The binder covered a patch of beta strands and adjoining loops on an ACT domain-containing protein from Bacillota, a surface that mixes exposed hydrophobic side chains with polar and charged ones. All structures and binding effects here were computed, and experiments would be needed to confirm them.

Target sequence: MSVRQISIFVENQVGLLSEVTSLMSDNGVNLRALSIADTNDFGILRIIVEDVDAAAEILRQNGYIYTITEVLAVTMKDESGGLAEILKVLADANISLEYAYAFLLNKPGVACLIIRVDDNDVAEATLAAAGIKIASQDELF

Starting binder, an 86-residue minibinder: GESRDEKIERFHRIFLEIKEMSKSGNPDAPELFELFVLWLGQKFPDISPGKFEEVVKALTDALKSPDDSEASQEALLQFLLRILNQ

Structure prediction before any mutation:
Amino acid sequence: MSVRQISIFVENQVGLLSEVTSLMSDNGVNLRALSIADTNDFGILRIIVEDVDAAAEILRQNGYIYTITEVLAVTMKDESGGLAEILKVLADANISLEYAYAFLLNKPGVACLIIRVDDNDVAEATLAAAGIKIASQDELF
Amino acid sequence: GESRDEKIERFHRIFLEIKEMSKSGNPDAPELFELFVLWLGQKFPDISPGKFEEVVKALTDALKSPDDSEASQEALLQFLLRILNQ
């Protein structure tokens, strides 16, 4: 069970992050998390939204370049060692992590880790065997 | 305005940054390259699909190549200037 992440190409301009987040807000798109990977001239804005199809259409209409990537959402206790446990399980199973970012849910003591791996089915099975919960898109909102 | 050649030179510079990220093992480089290719297609909508495939192949080959000499970088730029101006 995977979550659809939107990855947006951003050329380095002052205020571009604000423009994208305002565009989502103005169109009623619920944004749960974001992550920025940037360089001097460009970057990737990664977002988790409630309504992926609506967000993608808004981005297309406004000329943004984006892709949709299937990622895993792992819930964990928001406590020392929660992230490390997940990373150890993946490492022990020889699963290479391309990137990850975390955010807090509106549920006390629960955090979410978004992870990108080569094979979601293998990673999901590995995490499930270790008792680690995978969340659906709806569970993040 | 930015002239067409200035735009191609800017895209070449951005590609070289992505290549440097890839060489250094930066995990964002593959996703950035995918997005860059889509962006390039959006910015040159007048280029035939066949020519665009040639551009993508050249960029992909250059991304994987260990050769980052000035001569190699210039050869890629001259190729882009030729094919994207057709």

The binder met the target with its first two helices. Below, edited residues belong to the binder and the residues they touch belong to the target. Each design was built on the current lead, initially the starting binder.

The first design combined Arg10Lys and Glu31Ile. Arg10, on helix 1, formed a salt bridge with Glu11; Glu31, on helix 2, hydrogen-bonded to Ser7, lay against Ile44 and paired with Arg46. Predicted binding was far weaker than the current lead's, with no reliable placement on the target. Isoleucine cannot replace those polar bonds, though either edit could have been responsible.

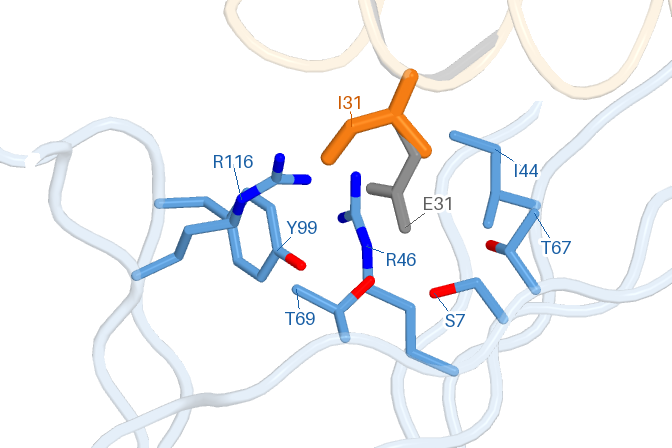
Glu31Ile laid onto the earlier pose near Ser7, Ile44 and Arg46, with the old side chain gray, the new one orange and target residues blue. Only one of the repeated predictions is pictured each time, with dashes for its possible hydrogen bonds; only those that persist from model to model count as bonds in the text.

Glu31Tyr came with Glu34Leu, replacing both the partner of Arg46 and a helix 2 residue resting on Thr67. According to the prediction, the pair made the binder much worse at holding the target. No dependable pose emerged, perhaps because two bulky, uncharged groups suited this polar area poorly.

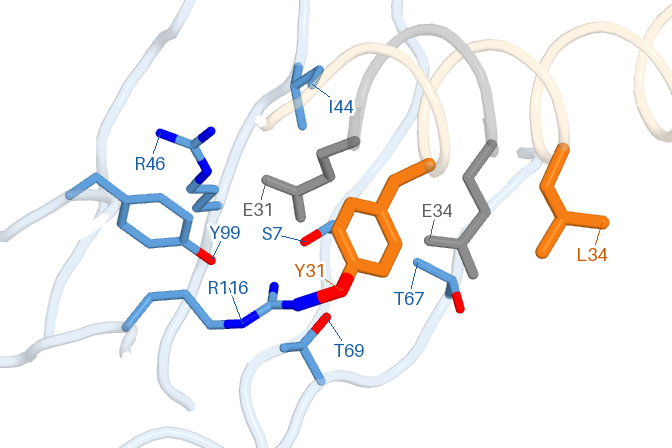
Glu31Tyr and Glu34Leu near Ser7, Arg46 and Thr67.

Ile14Ser and Leu38Phe altered a helix 1 contact with Phe42 and a helix 2 contact with Ile65. With both included, the binder was expected to fall far short of the current lead. Its position became uncertain; serine may have left Phe42 poorly covered, but the edits' effects were entangled.

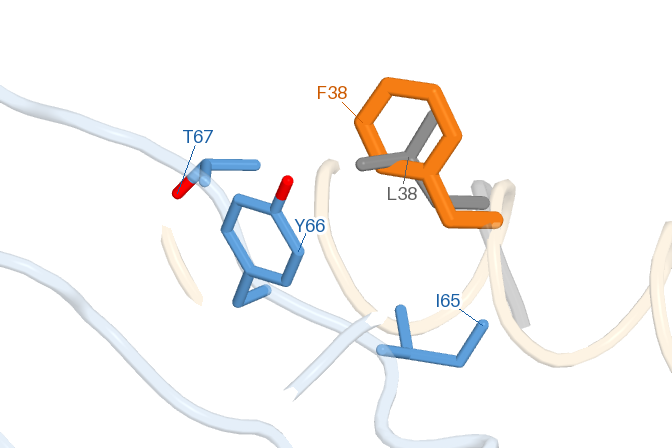
Leu38Phe near Ile65, Tyr66 and Thr67.

Glu34Pro and Leu38Ile changed the residues touching Thr67 and Ile65, respectively. This variant probably bound less strongly, the model suggested. Ile38 still reached Ile65, but Pro34 made no lasting contact. Elsewhere, the binder's Trp39 gained a hydrogen bond to Glu11, while its Gln42 lost one to the Gly63 backbone. Proline plausibly distorted the helix.

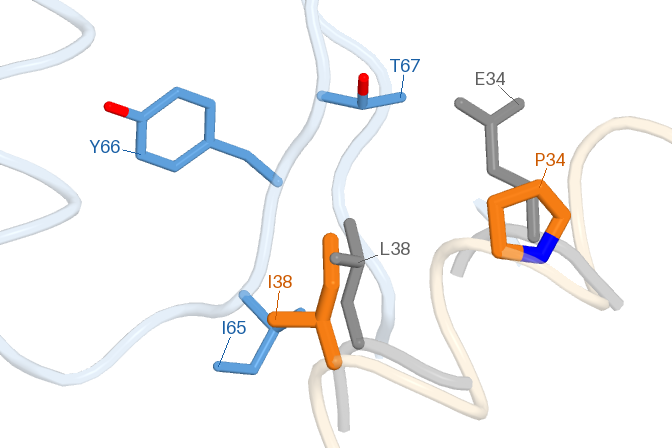
Leu38Ile and Glu34Pro beside Ile65, Tyr66 and Thr67.

Asp28Asn neutralized a helix 2 residue that formed a salt bridge with Arg46. Computed binding was on par with the current lead's, which stayed in place. Asn28 hydrogen-bonded to the same arginine, so a neutral polar partner apparently sufficed.

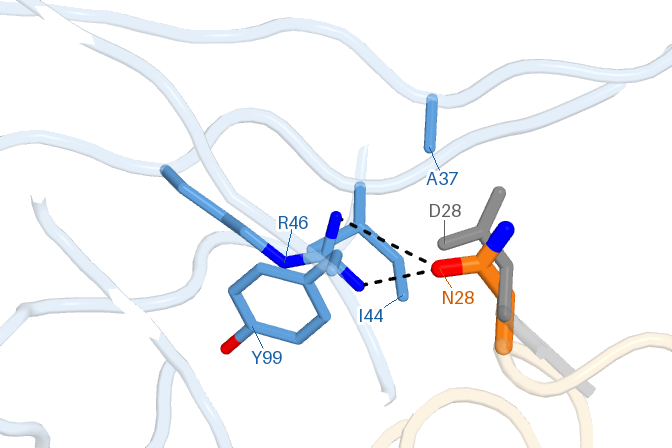
Asp28Asn near Arg46, Ile44 and Tyr99.

Leu32Lys and Leu35Pro replaced two central leucines of helix 2. Both touched Phe9 and Ile44, with Leu32 also reaching Phe42 and Gly43, and Leu35 reaching Ser7 and Ile65 through Thr67. The predicted hold on the target became much poorer, and no convincing pose remained. A charge among hydrophobic groups or a proline within the helix could each explain that.

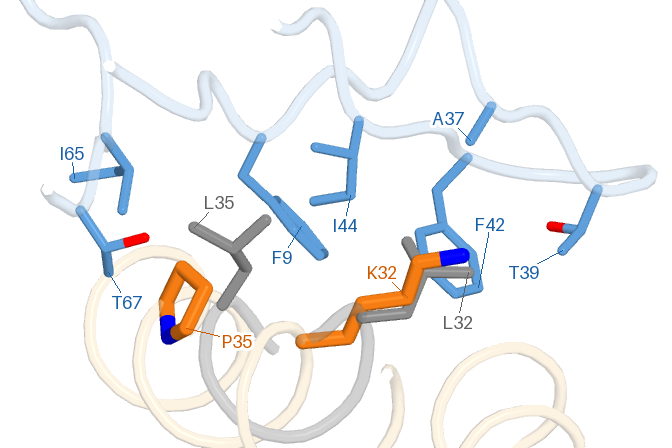
Leu35Pro and Leu32Lys near Phe9, Phe42, Ile44 and Ile65.

Leu38Phe then appeared alone, enlarging the residue that leaned on Ile65. The binder was expected to underperform the current lead. Phe38 lay against Thr67 instead, and the binder's Gln42 lost its bond to Gly63, suggesting that the ring fitted awkwardly. The drop was smaller than when Ile14Ser accompanied it, implying that the serine had done harm too.

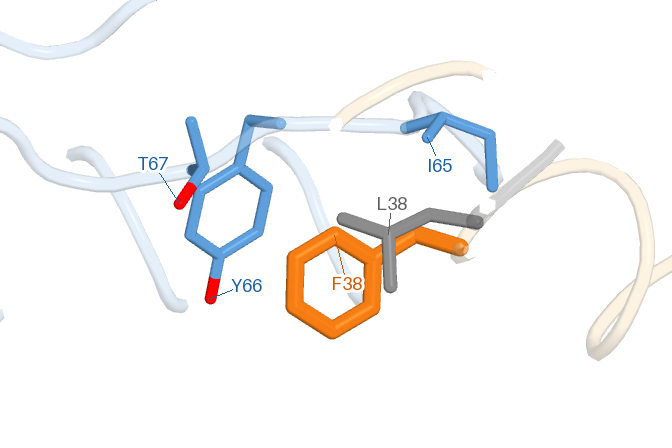
Leu38Phe alongside Ile65, Tyr66 and Thr67.

Glu17Arg was paired with Phe36Ala. Glu17, on helix 1, touched Phe42 and the similarly charged Asp41, while Phe36, on helix 2, only grazed Phe9. The variant probably bound more strongly, by the calculation, and became the current lead. Arg17 rested on Phe42, and Ala36 had no persistent contact. The binder's Trp39 traded packing against Glu11 for a hydrogen bond, and its Leu35 left Ser7. Relief of repulsion from Asp41 was a plausible reason, although neither edit was tested alone.

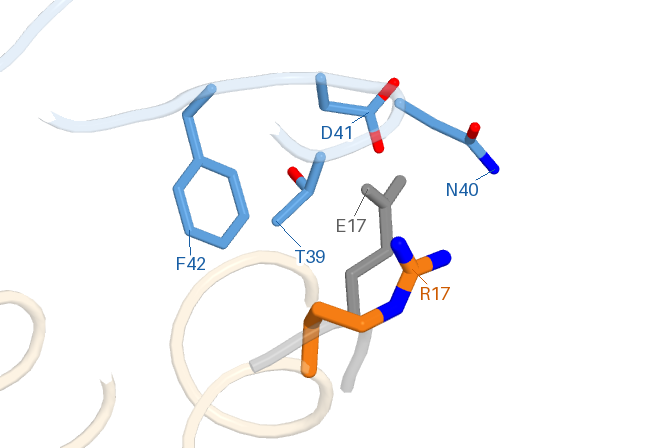
Glu17Arg near Thr39, Asp41 and Phe42.

Glu31Gln removed the charge from a residue that, in this lead, hydrogen-bonded to Ser7, Thr69 and Tyr99 and paired with Arg46 and Arg116. Modelled binding matched the current lead's, and the edit was not kept. Gln31 hydrogen-bonded to Ser7, Arg46 and Thr69 and still touched Ile44, though the binder's Trp39 lost its bond to Glu11. Shape and hydrogen bonding seemed to matter more here than charge.

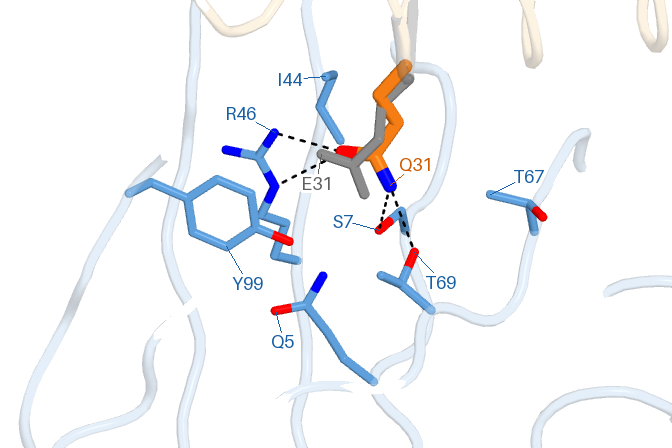
Glu31Gln among Ser7, Ile44, Arg46 and Thr69.

Glu31His and Leu38Lys changed that same polar network and a leucine now only skimming Ile65 through Thr67. The prediction made this binder far worse at holding the target. Lys38 lay on Ile65 and hydrogen-bonded to the Tyr66 backbone, but His31 merely brushed its neighbors. The lost network was the likelier cause, though not an isolated one.

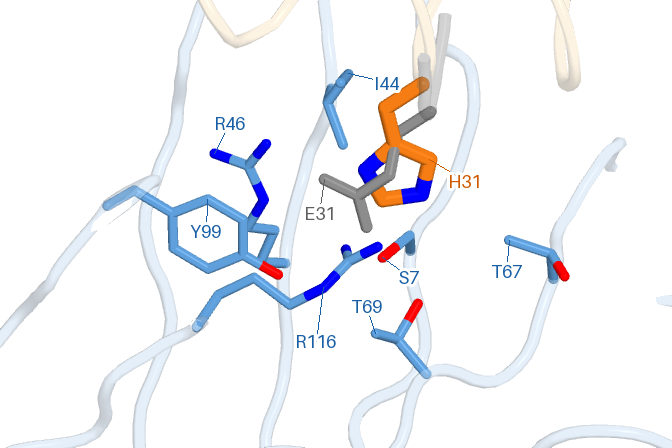
Glu31His near Ser7, Arg46, Thr69 and Arg116.

Leu35His and Leu38Ile replaced the leucine nestled among Phe9, Ile44 and Ile65 through Thr67, along with its lightly engaged neighbor. Carrying both, the binder was expected to trail the current lead badly. It found no trustworthy pose. Leu38Ile had been compatible with a pose earlier, which cast suspicion on polar histidine in a hydrophobic site.

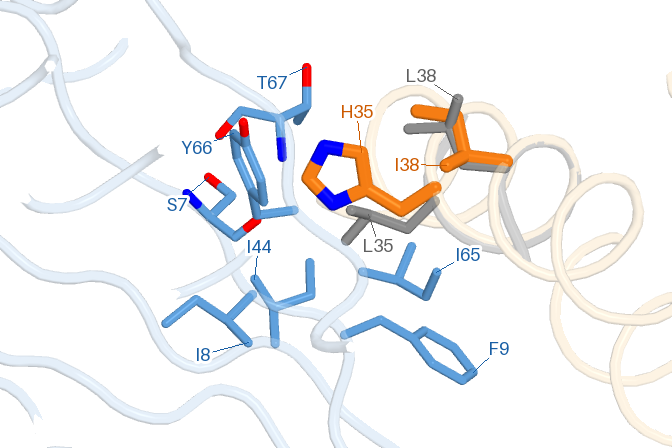
Leu35His and Leu38Ile laid onto the earlier pose near Phe9, Ile44 and Ile65.

Gln42Asn shortened a helix 2 residue that touched Ile65 and hydrogen-bonded to the Gly63 backbone. The variant probably bound about as strongly, the model indicated, and the current lead stood. Asn42 kept only the Ile65 contact, so that hydrogen bond appeared dispensable and was unlikely to explain the earlier losses by itself.

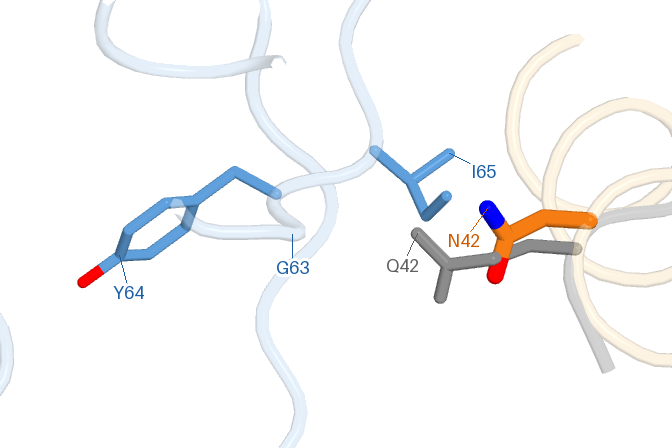
Gln42Asn beside Gly63, Tyr64 and Ile65.

Ile18Lys put a charge where helix 1 pressed against the target's Phe42. Predicted binding was far weaker than the current lead's, with no settled pose. This single edit suggested that the aromatic ring needed a hydrophobic partner here.

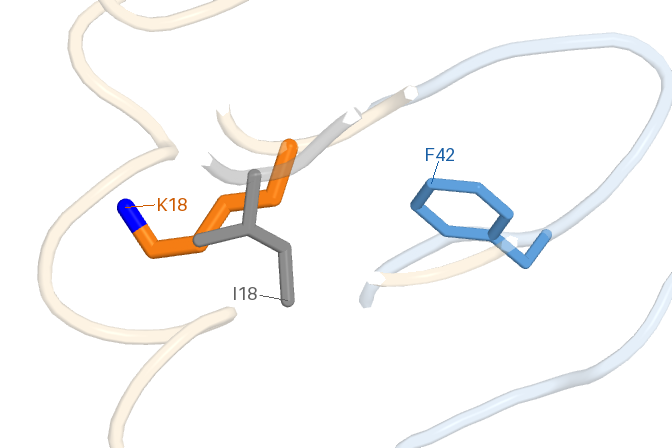
Ile18Lys beside the target's Phe42.

Glu31Arg and Leu35Met altered the partner of Arg46 and Arg116 and the leucine between Phe9 and Thr67. According to the prediction, the binder held the target much less well and could not be placed reliably. Arginine facing arginines probably caused repulsion, although methionine's share remained unknown.

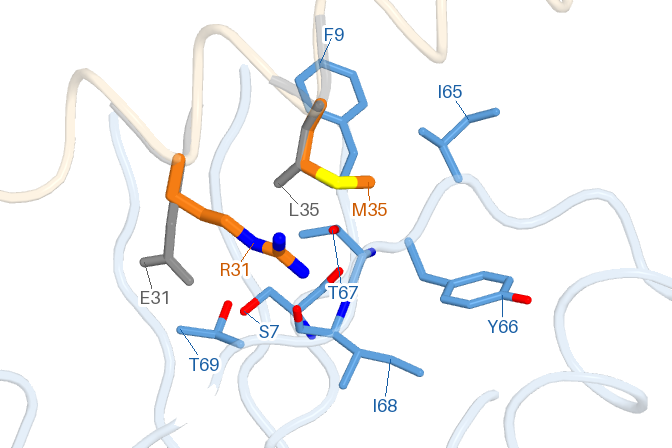
Glu31Arg and Leu35Met near Ser7, Phe9, Thr67 and Thr69.

Arg17Phe exchanged the arginine resting on the target's Phe42 for an aromatic ring. The binder was expected to fall well behind the current lead. Phe17 still touched Phe42, and the binder's Gln42 lost its Gly63 bond, which hardly explained so large a drop. Perhaps a flexible, positive side chain suited the vicinity of Asp41 better than either an acid or a ring.

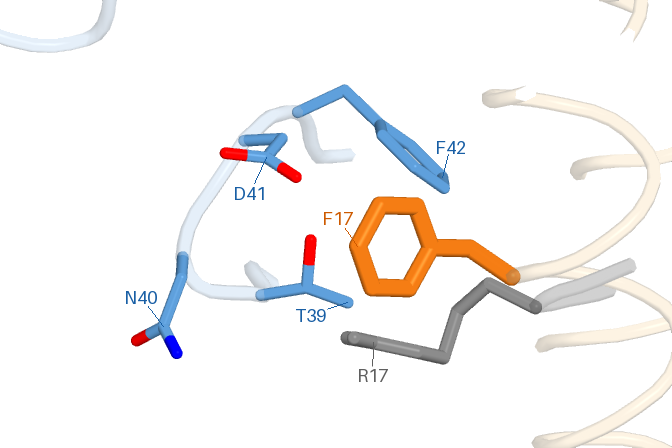
Arg17Phe near Thr39, Asp41 and Phe42.

Leu32Ala trimmed a side chain touching Phe9, Phe42, Gly43 and Ile44. By the calculation, the variant probably bound as strongly as the current lead, which was retained. Ala32 touched only Phe42. The binder's Arg17 gained a salt bridge with Asp41 and a contact with Thr39, which its Met21 relinquished, so rearrangement may have offset the lost packing.

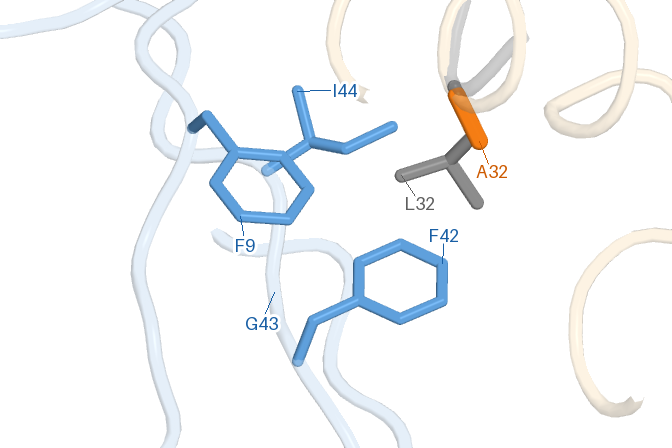
Leu32Ala near Phe9, Phe42, Gly43 and Ile44.

Ile14Tyr enlarged a helix 1 residue then touching Phe9 and Phe42. Computed binding was stronger, and this design became the current lead. Tyr14 kept both aromatic contacts while also lying against and hydrogen-bonding to Glu11. The binder's Leu35 regained Ser7, and its Leu32 left Phe9. Tyrosine seemed to suit a spot where hydrophobic surface bordered an acid, offering coverage that serine could not.

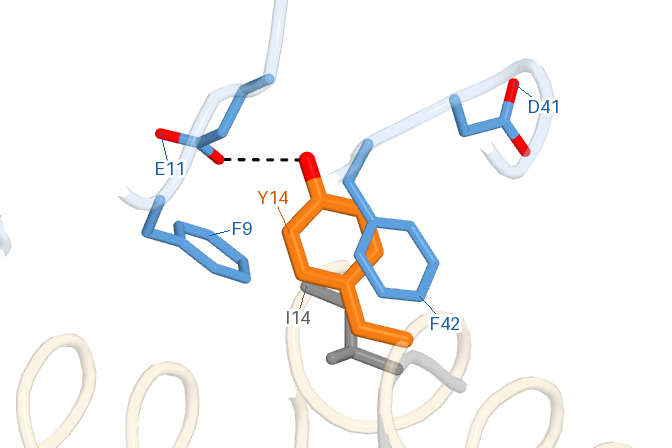
Ile14Tyr among Phe9, Glu11 and Phe42.

Glu34Ile and Gln42Val placed beta-branched residues at the helix 2 contacts with Thr67 and Ile65. The predicted hold on the target was worse, and neither edit was kept. Val42 still touched Ile65, but Ile34 had no stable contact. Losing Thr67 may have mattered, as may the lower helix propensity of these side chains.

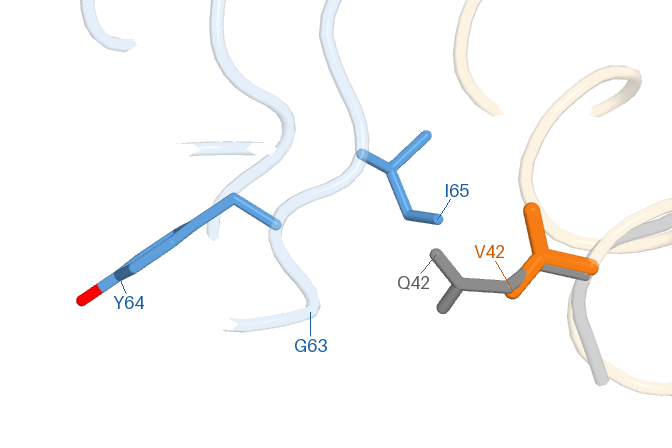
Gln42Val beside Gly63, Tyr64 and Ile65.

The best design overall carried Ile14Tyr, Glu17Arg and Phe36Ala. It had a confidently modelled interface and was predicted to bind far better than the start.

Final sequence: GESRDEKIERFHRYFLRIKEMSKSGNPDAPELFELAVLWLGQKFPDISPGKFEEVVKALTDALKSPDDSEASQEALLQFLLRILNQ

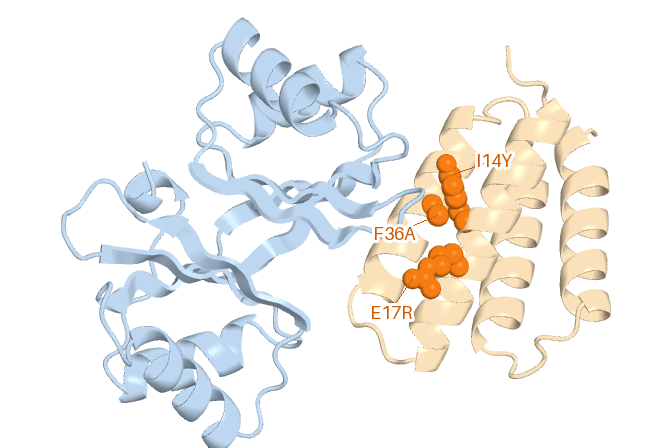
The final complex, with the target pale blue, the binder pale orange and side chains changed from the start as orange spheres.

The predictions favored hydrophobic coverage of the target's Phe9, Phe42, Ile44 and Ile65, supplied by the binder's Tyr14, Ile18, Leu35, Leu38 and Trp39, with Tyr14, Trp39 and Arg10 also bonding to Glu11. They favored arginine at binder position 17, near the target's Asp41, and glutamate or glutamine at 31, facing its Ser7 and Arg46. Binder positions 28 and 42 tolerated asparagine, and 32 tolerated alanine. The clearest edits to avoid were lysine at 18 and phenylalanine at 17 or 38. Paired edits also argued, less conclusively, against prolines in helix 2, serine at 14, histidine at 35, replacing Glu34 with hydrophobic residues, and hydrophobic, aromatic or positive side chains at 31.